Mutations in a nanobody designed against a bacterial CBS domain-containing protein

Target, a bacterial CBS domain-containing protein: MDVQEIMTPNPYCLNITDTIQHAAQEMKQHNIGVLPVCAGDTLAGIITDRDIVLGCVASGSLPGQCLVKEYMTANPFNVSPQTNIEEALQVMSREQIRRLCVIQNGHVVGMLSLGDLVQHLPNDSRISQALAQISEPVRGQLPVGVA

Starting nanobody, numbered sequentially along the chain: QVQLQESGGGLVQAGGSLTLSCAVSGLTSSINLLGWFRQAPGKEREFVAAILWNVPVTYYTDSVKGRFTISRDNAKNTVFLQMNSLKPEDTAVYYCAARRANYIKPERGESDYDYWGQGTQVTVSS

The predicted pose of the binder on its target:
Amino acid sequence: MDVQEIMTPNPYCLNITDTIQHAAQEMKQHNIGVLPVCAGDTLAGIITDRDIVLGCVASGSLPGQCLVKEYMTANPFNVSPQTNIEEALQVMSREQIRRLCVIQNGHVVGMLSLGDLVQHLPNDSRISQALAQISEPVRGQLPVGVA
Amino acid sequence: QVQLQESGGGLVQAGGSLTLSCAVSGLTSSINLLGWFRQAPGKEREFVAAILWNVPVTYYTDSVKGRFTISRDNAKNTVFLQMNSLKPEDTAVYYCAARRANYIKPERGESDYDYWGQGTQVTVSS
């Protein structure tokens, strides 16, 4: 089973010059906590509601004056639409992340969540072990979440 | 390992232009951000501009916006800083710097950069 069969296709992509306020509005409207950020049609980063809170809001900055490129995580991990879903789980486990951008020919074609994987994988100890590893703190480095 | 080599510094009159180059060699897959810093005599090293290695997303300090342009030649692993409308206050040693490829949030401070060039002198005469 490939990632393209279970991913969220054609996600809303922010532009690098969009405001944090716009990003928050899209997250609220679509009830999502993460969005890809693009320069034109090319993936540049990923931004989360946690990034917005810890970066823009905590500094006392105005969300209408902050740009997403200043607060995004650049060069996010990604997979192809043809990637096997077990391989995608291994990437999430190894990198301790819960989201992957799906990229084809330099363009964002989907978003894949840990929840998407869990719903389509057999219930076994490998799922439980992967989830435990994703949830562990990185030794000597606190996780900076794509949650 | 990554090695950075600056070139293109020199003496220029105020209002003039200069282009700095940074040639990147070694394990280039290990970097995600390349930037320019400068250090004027008696001052701390300060951020000037940066570009993402894989996507042409750029960042500038306020004092150079509209005058300086950072760009990348994809084929040659080279980053350029085009400096226009130069002022005597732009006189400094300019350093190319690169940050390791990871998903940790980008920062603008010099402590966030892992690889540094030797520096090139830019002198703007009045």

All structures and binding outcomes are computed predictions, and none has been tested by experiment.

The first design, N32G + D114N, is predicted to be helpful. In CDR1, Gly32 keeps the backbone hydrogen bond to target Asn75 but gives up the packing of Asn32, which suggests that this side chain is dispensable. Position 114 in CDR3 loses a negative charge and makes no steady contact either way. The contacts do not explain the gain. Both mutations enter the parent sequence.

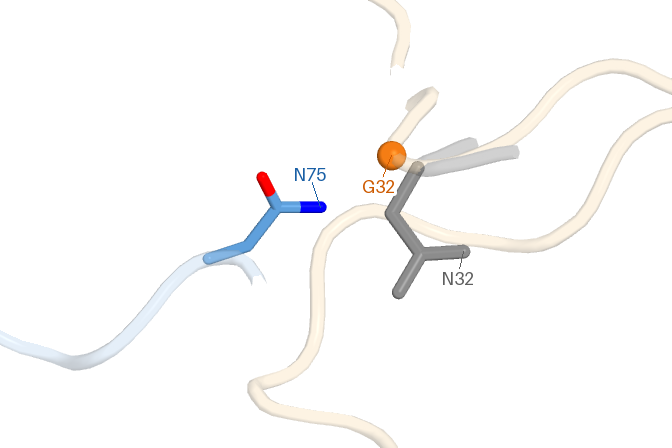
N32G near target Asn75, with the old side chain in gray, the new one in orange and target residues in blue. Dashes in these pictures mark polar contacts in a single prediction; some don't hold up in repeat predictions, and the text doesn't count them.

With N102G + I104R, predicted binding is greatly reduced. In the parent's CDR3, Asn102 only grazes target Ala74 and Asn75, while Ile104 pairs its backbone with that of Ala74. The variant cannot be placed with confidence. A long, charged arginine may fit poorly against this target loop, though the mutations are not separated.

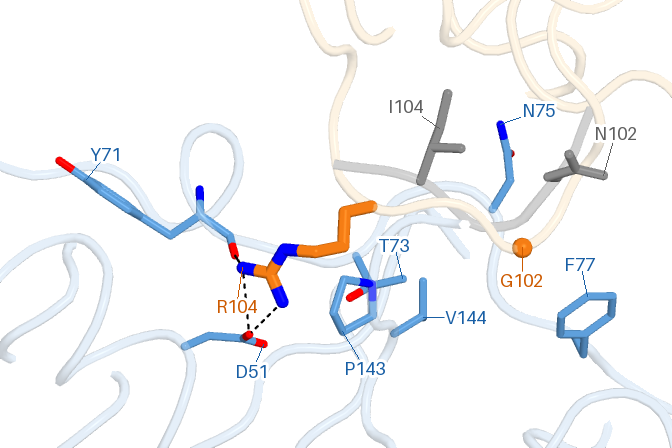
I104R and N102G with target residues including Asp51, Thr73, Asn75 and Phe77.

Y59T + Y103S is predicted to destabilize the complex severely. The parent's Tyr59, in CDR2, hydrogen-bonds to the backbone of target Lys69 and packs on Lys69 and Glu70 in a helix. Its Tyr103, in CDR3, lies against target Thr73, Pro76, Phe77 and Ile97. No reliable pose remains, perhaps because the short replacements cover too little surface.

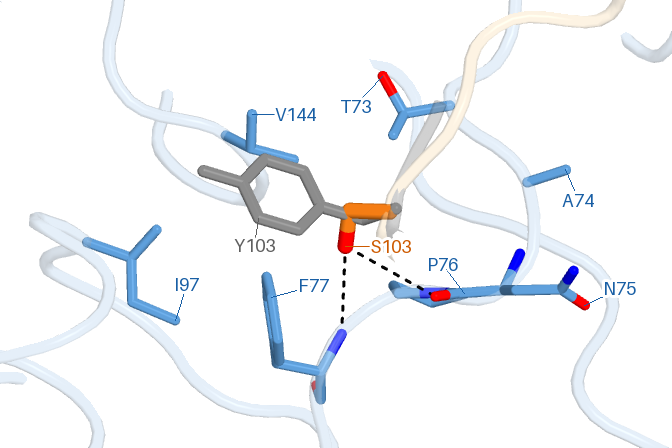
Y103S with target residues including Thr73, Pro76, Phe77 and Ile97.

Predicted affinity is lower for T58W + N102Q. Trp58 in CDR2 retains the backbone hydrogen bond to target Lys69 without adding contacts through its ring, and Gln102 is as peripheral as Asn102. Binder Pro56 even gains packing on target Ala39, so the contacts leave the decline unexplained.

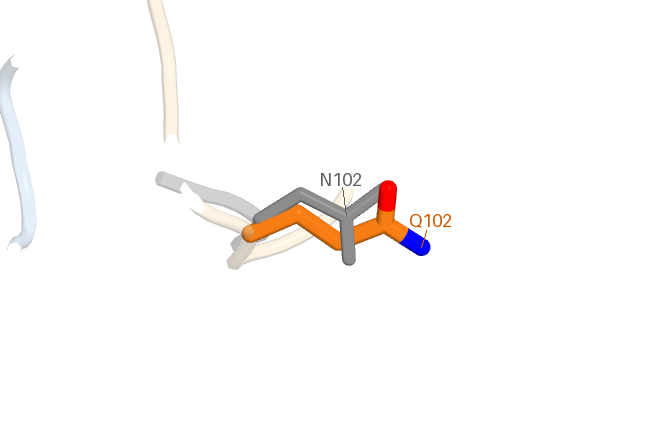
N102Q, with no target residue close enough to be drawn.

L52T + Y103F is far less likely to bind, by the model, and yields no trustworthy pose. The parent's Leu52, in CDR2, packs on target Ala74, a nonpolar contact that a shorter, more polar threonine might not sustain. Phe103 keeps the ring of Tyr103 but lacks its hydroxyl. Either change could be responsible.

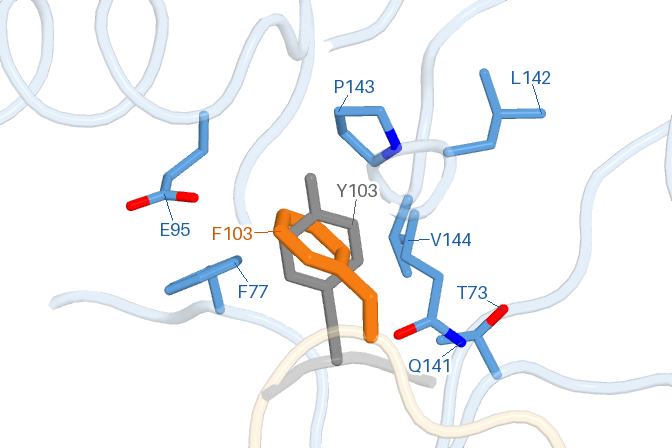
Y103F with target residues including Thr73, Phe77, Glu95 and Val144.

Predicted binding is improved by N54D + N102G + Y103T, and this becomes the parent sequence. Position 54 in CDR2 still makes no steady contact, and Gly102 still brushes target Ala74 and Asn75. Thr103 packs on target Thr73 and Phe77, giving up the tyrosine's contacts with Pro76 and Ile97. Smaller residues may let CDR3 settle more easily, but no single mutation can be credited. Since Gly102 is tolerated here, Arg104 is the likelier cause of the earlier N102G + I104R loss.

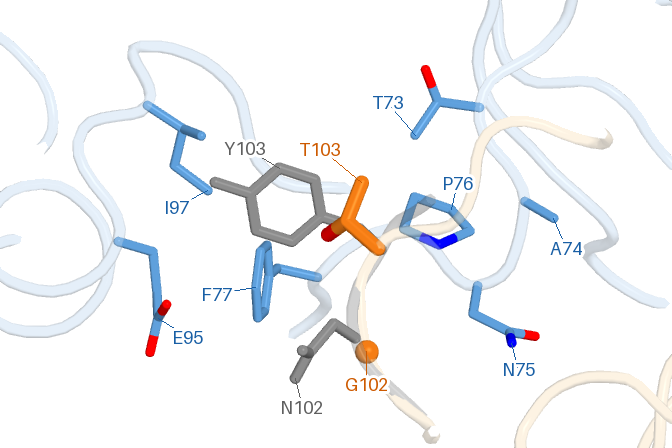
Y103T and N102G with target residues including Thr73, Ala74, Asn75 and Phe77.

L52F + T58I is predicted to be very harmful. The parent packs Leu52 on target Ala74 and bonds the Thr58 backbone to target Lys69, whereas the variant has no dependable pose. Isoleucine could in principle make the same backbone bond, so crowding by Phe52 is plausible, although both substitutions tried at 58 accompany predicted losses.

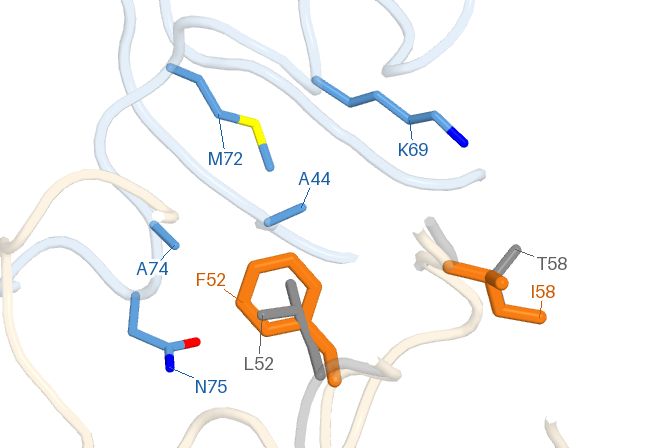
L52F and T58I with target Ala44, Lys69, Met72, Ala74 and Asn75.

For T103Y + P106Y, predicted affinity is lower. The restored Tyr103 keeps target Phe77 and reaches Glu95 and Val144, but loses Thr73. Nearby in CDR3, Tyr106 only skims target Lys69, Glu70 and Met72, much as Pro106 skims Lys69 and Met72. Removing proline may loosen the loop without supplying useful packing.

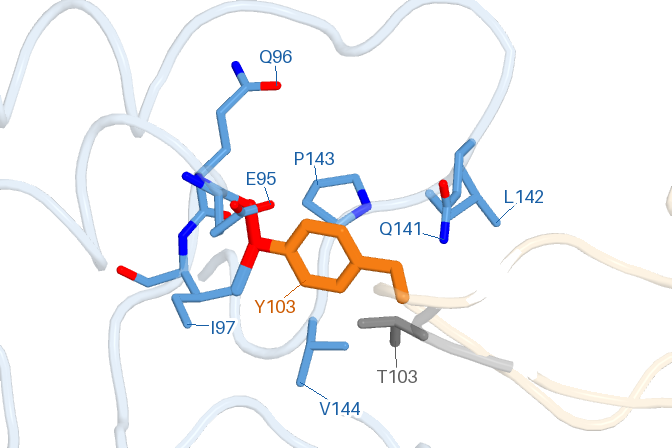
T103Y with target residues including Glu95, Ile97 and Val144.

T103Y + P106F is predicted to destabilize the complex. Here Tyr103 keeps the threonine's target partners, Thr73 and Phe77, and adds Pro76 and Val144, while Phe106 hardly reaches target Glu70. Broader packing is thus not sufficient. Both this and the previous design restore tyrosine and remove proline, so the two effects remain entangled.

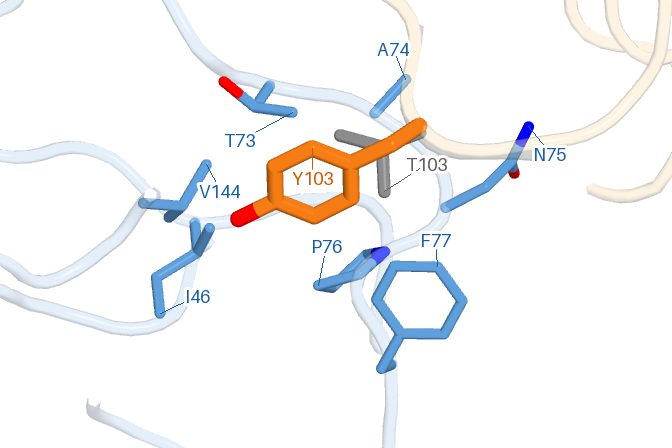
T103Y with target residues including Thr73, Pro76, Phe77 and Val144.

R100Y + G102D + T103K is less likely to bind, by the model. Position 100 in CDR3 has no steady contact before or after. Asp102 brings a negative charge close to target Glu95, and Lys103 leaves target Thr73 and Phe77 to bond with the Glu95 backbone and pack on Ile97. Binder Gly32 regains a backbone hydrogen bond to target Asn75, and Ile104 now packs there, but repulsion and the displaced packing may outweigh these gains.

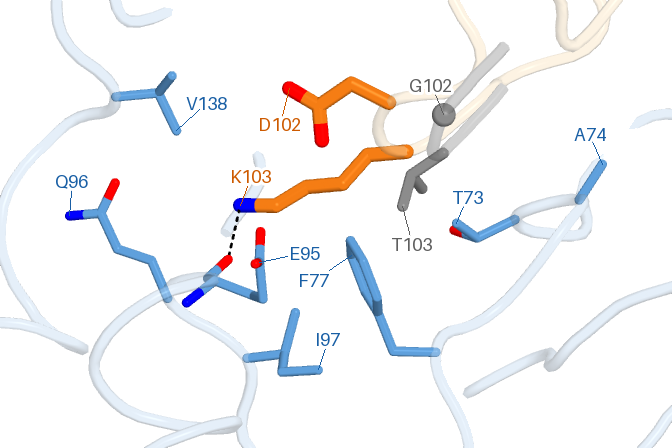
T103K and G102D with target residues including Thr73, Phe77, Glu95 and Ile97.

With G102R + I104V, predicted binding is essentially unchanged, and the parent sequence is retained. Arg102 gains packing on target Phe77, Val104 preserves the backbone pairing with target Ala74, and binder Thr103 loses its contact with target Thr73. The gain and loss may cancel. Position 102 evidently can accommodate a large residue in this setting.

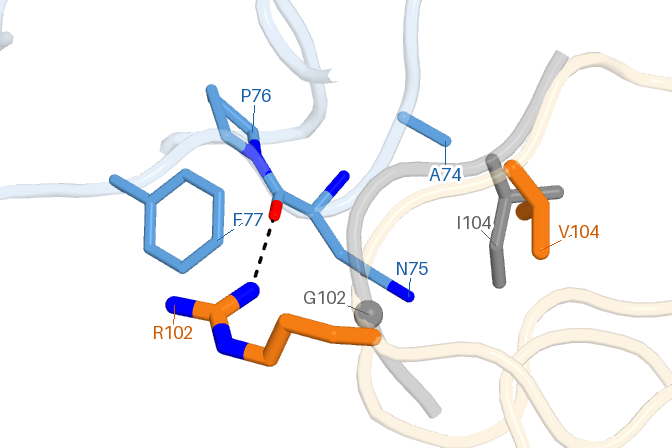
I104V and G102R with target Ala74, Asn75, Pro76 and Phe77.

Predicted affinity is much lower for G32Q + T103N. Where the parent's Gly32 is only in faint contact with target Asn75, Gln32 packs on it and hydrogen-bonds through both backbone and side chain. Asn103 keeps the packing on target Thr73 and Phe77 and adds a bond to the Phe77 backbone. These richer contacts do not account for the result.

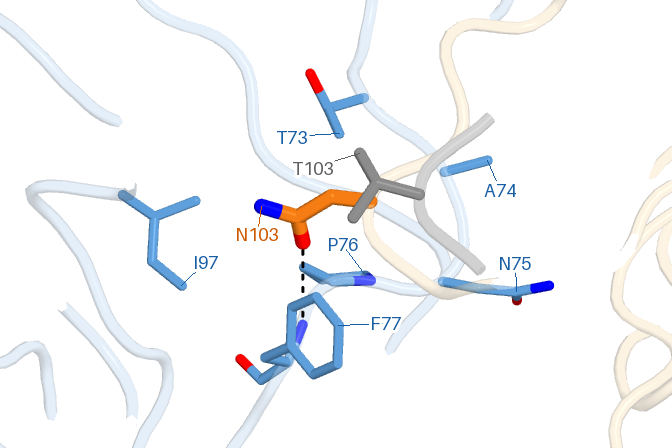
T103N with target residues including Thr73, Pro76 and Phe77.

L34M + A101K + T103Y is predicted to be strongly harmful. Neither position 34 in CDR1 nor position 101 in CDR3 steadily touches the target, before or after. Tyr103 retains target Thr73 and Phe77 and extends to Pro143 and Val144. The cause may lie in the nanobody's own loop shape, which these contacts do not reveal.

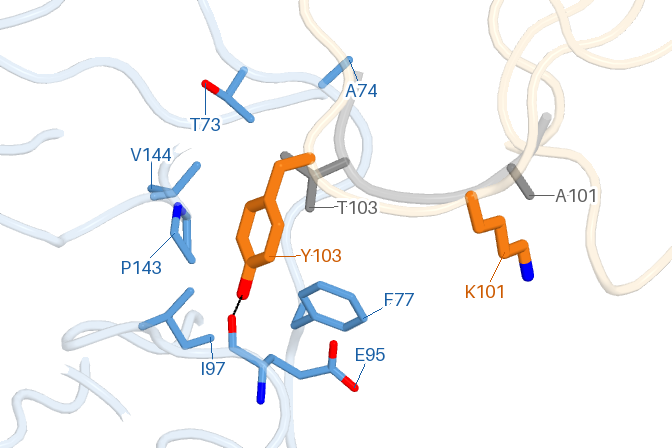
T103Y and A101K with target residues including Thr73, Phe77, Pro143 and Val144.

G32N + I104M + N114G greatly reduces predicted binding, and the model finds no convincing pose. In the parent, Gly32 grazes target Asn75, Ile104 pairs with the target Ala74 backbone, and Asn114 makes no steady contact. Asn32 was compatible with the starting complex, so flexible methionine and glycine in CDR3 are possible culprits, though neither is isolated.

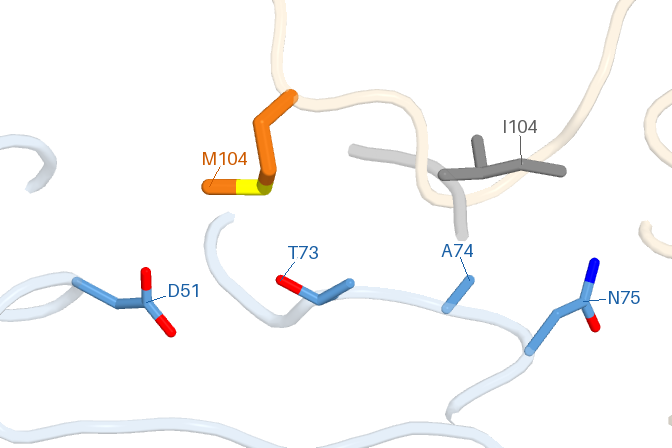
I104M laid onto the parent's pose, with target Asp51, Thr73, Ala74 and Asn75.

G32R + R100H is much less likely to bind, by the model, with no well-defined complex. The parent's Arg100 has no steady target partner, and Gly32 lies lightly against target Asn75. Arginine may be too bulky at 32, or Arg100 may help shape CDR3.

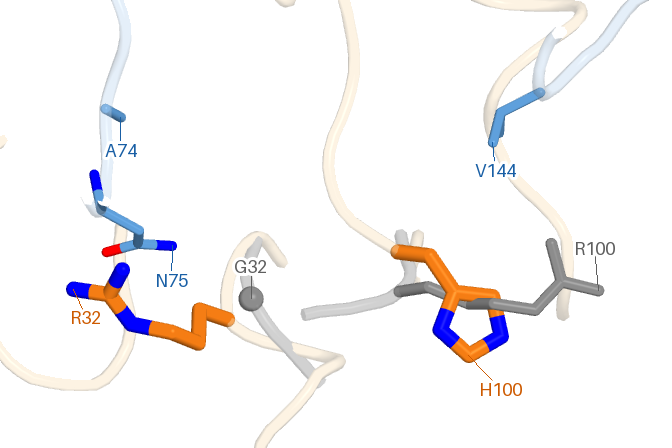
G32R and R100H laid onto the parent's pose, with target Ala74, Asn75 and Val144.

Y59Q + N114Y is predicted to destabilize the complex severely, leaving its pose uncertain. Asn114 has no steady contact to lose, whereas Tyr59 packs on target Lys69 and Glu70 and bonds to the Lys69 backbone. Glutamine can donate a hydrogen bond but offers no flat ring. Together with Y59T + Y103S, this suggests that the tyrosine matters.

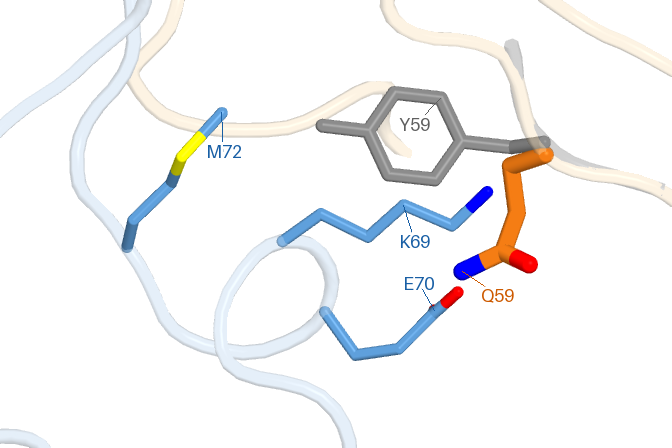
Y59Q laid onto the parent's pose, with target Lys69, Glu70 and Met72.

R99I + I104L is predicted to stabilize the complex, and both mutations are kept. Position 99 in CDR3 remains without a steady contact. Leu104 preserves the backbone pairing with target Ala74 and now also packs on it, while binder Thr103 gains packing on target Pro76. Leucine's branching, further from the backbone than isoleucine's, may fit this loop better, although Ile99 could contribute indirectly.

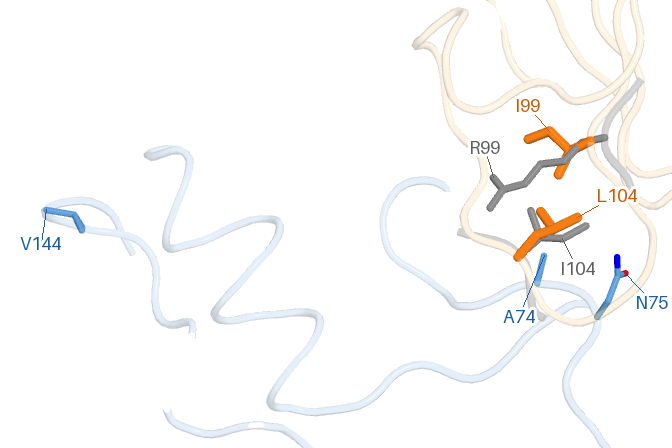
I104L and R99I with target Ala74, Asn75 and Val144.

This last design is the best overall, carrying N32G + N54D + R99I + N102G + Y103T + I104L + D114N. Its predicted binding is greatly improved over the start, and its modelled interface is moderately confident.

Final nanobody: QVQLQESGGGLVQAGGSLTLSCAVSGLTSSIGLLGWFRQAPGKEREFVAAILWDVPVTYYTDSVKGRFTISRDNAKNTVFLQMNSLKPEDTAVYYCAAIRAGTLKPERGESDYNYWGQGTQVTVSS

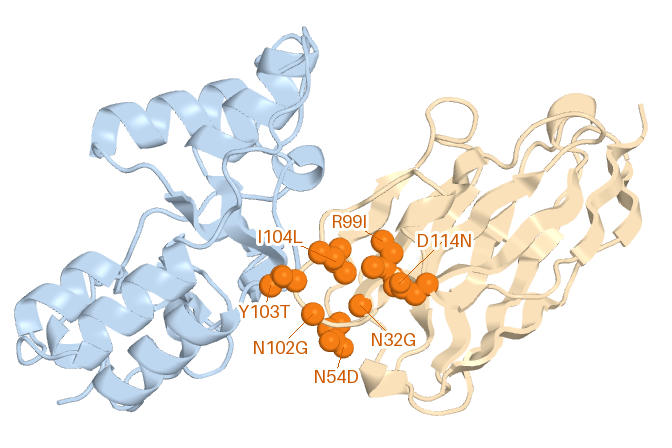
The whole final complex, with the target in pale blue, the binder in pale orange and side chains that differ from the start as orange spheres.

Against this target, the predictions favor a binder whose CDR2 and CDR3 together grip the stretch from Lys69 to Phe77. In CDR2, aliphatic Leu52, Val55 and Val57 cover target Ala74, Thr42, and Ile16 with Lys69, respectively. The Thr58 backbone bonds to target Lys69, and Tyr59 supplies both a ring and a hydrogen bond at that helix. In CDR3, the favored arrangement is compact: Gly102 bonds through its backbone to target Asn75, Thr103 packs on Pro76 and Phe77, and Leu104 both pairs with and packs on Ala74. Binder Pro106 rests on target Glu70, while positively charged Lys105 and Arg108 form salt bridges with target Asp51 and Glu70. These charges and the CDR2 valines were never varied, so their importance is inferred from contacts alone.

The predictions disfavor designs that replace Leu52, Thr58, Tyr59 or Pro106, enlarge Gly32, put an acid at 102 near target Glu95, return to tyrosine at 103, or place arginine or methionine at 104. Each of these changes came with other mutations, so the individual lessons are provisional. Additional contacts alone do not reliably improve predicted binding.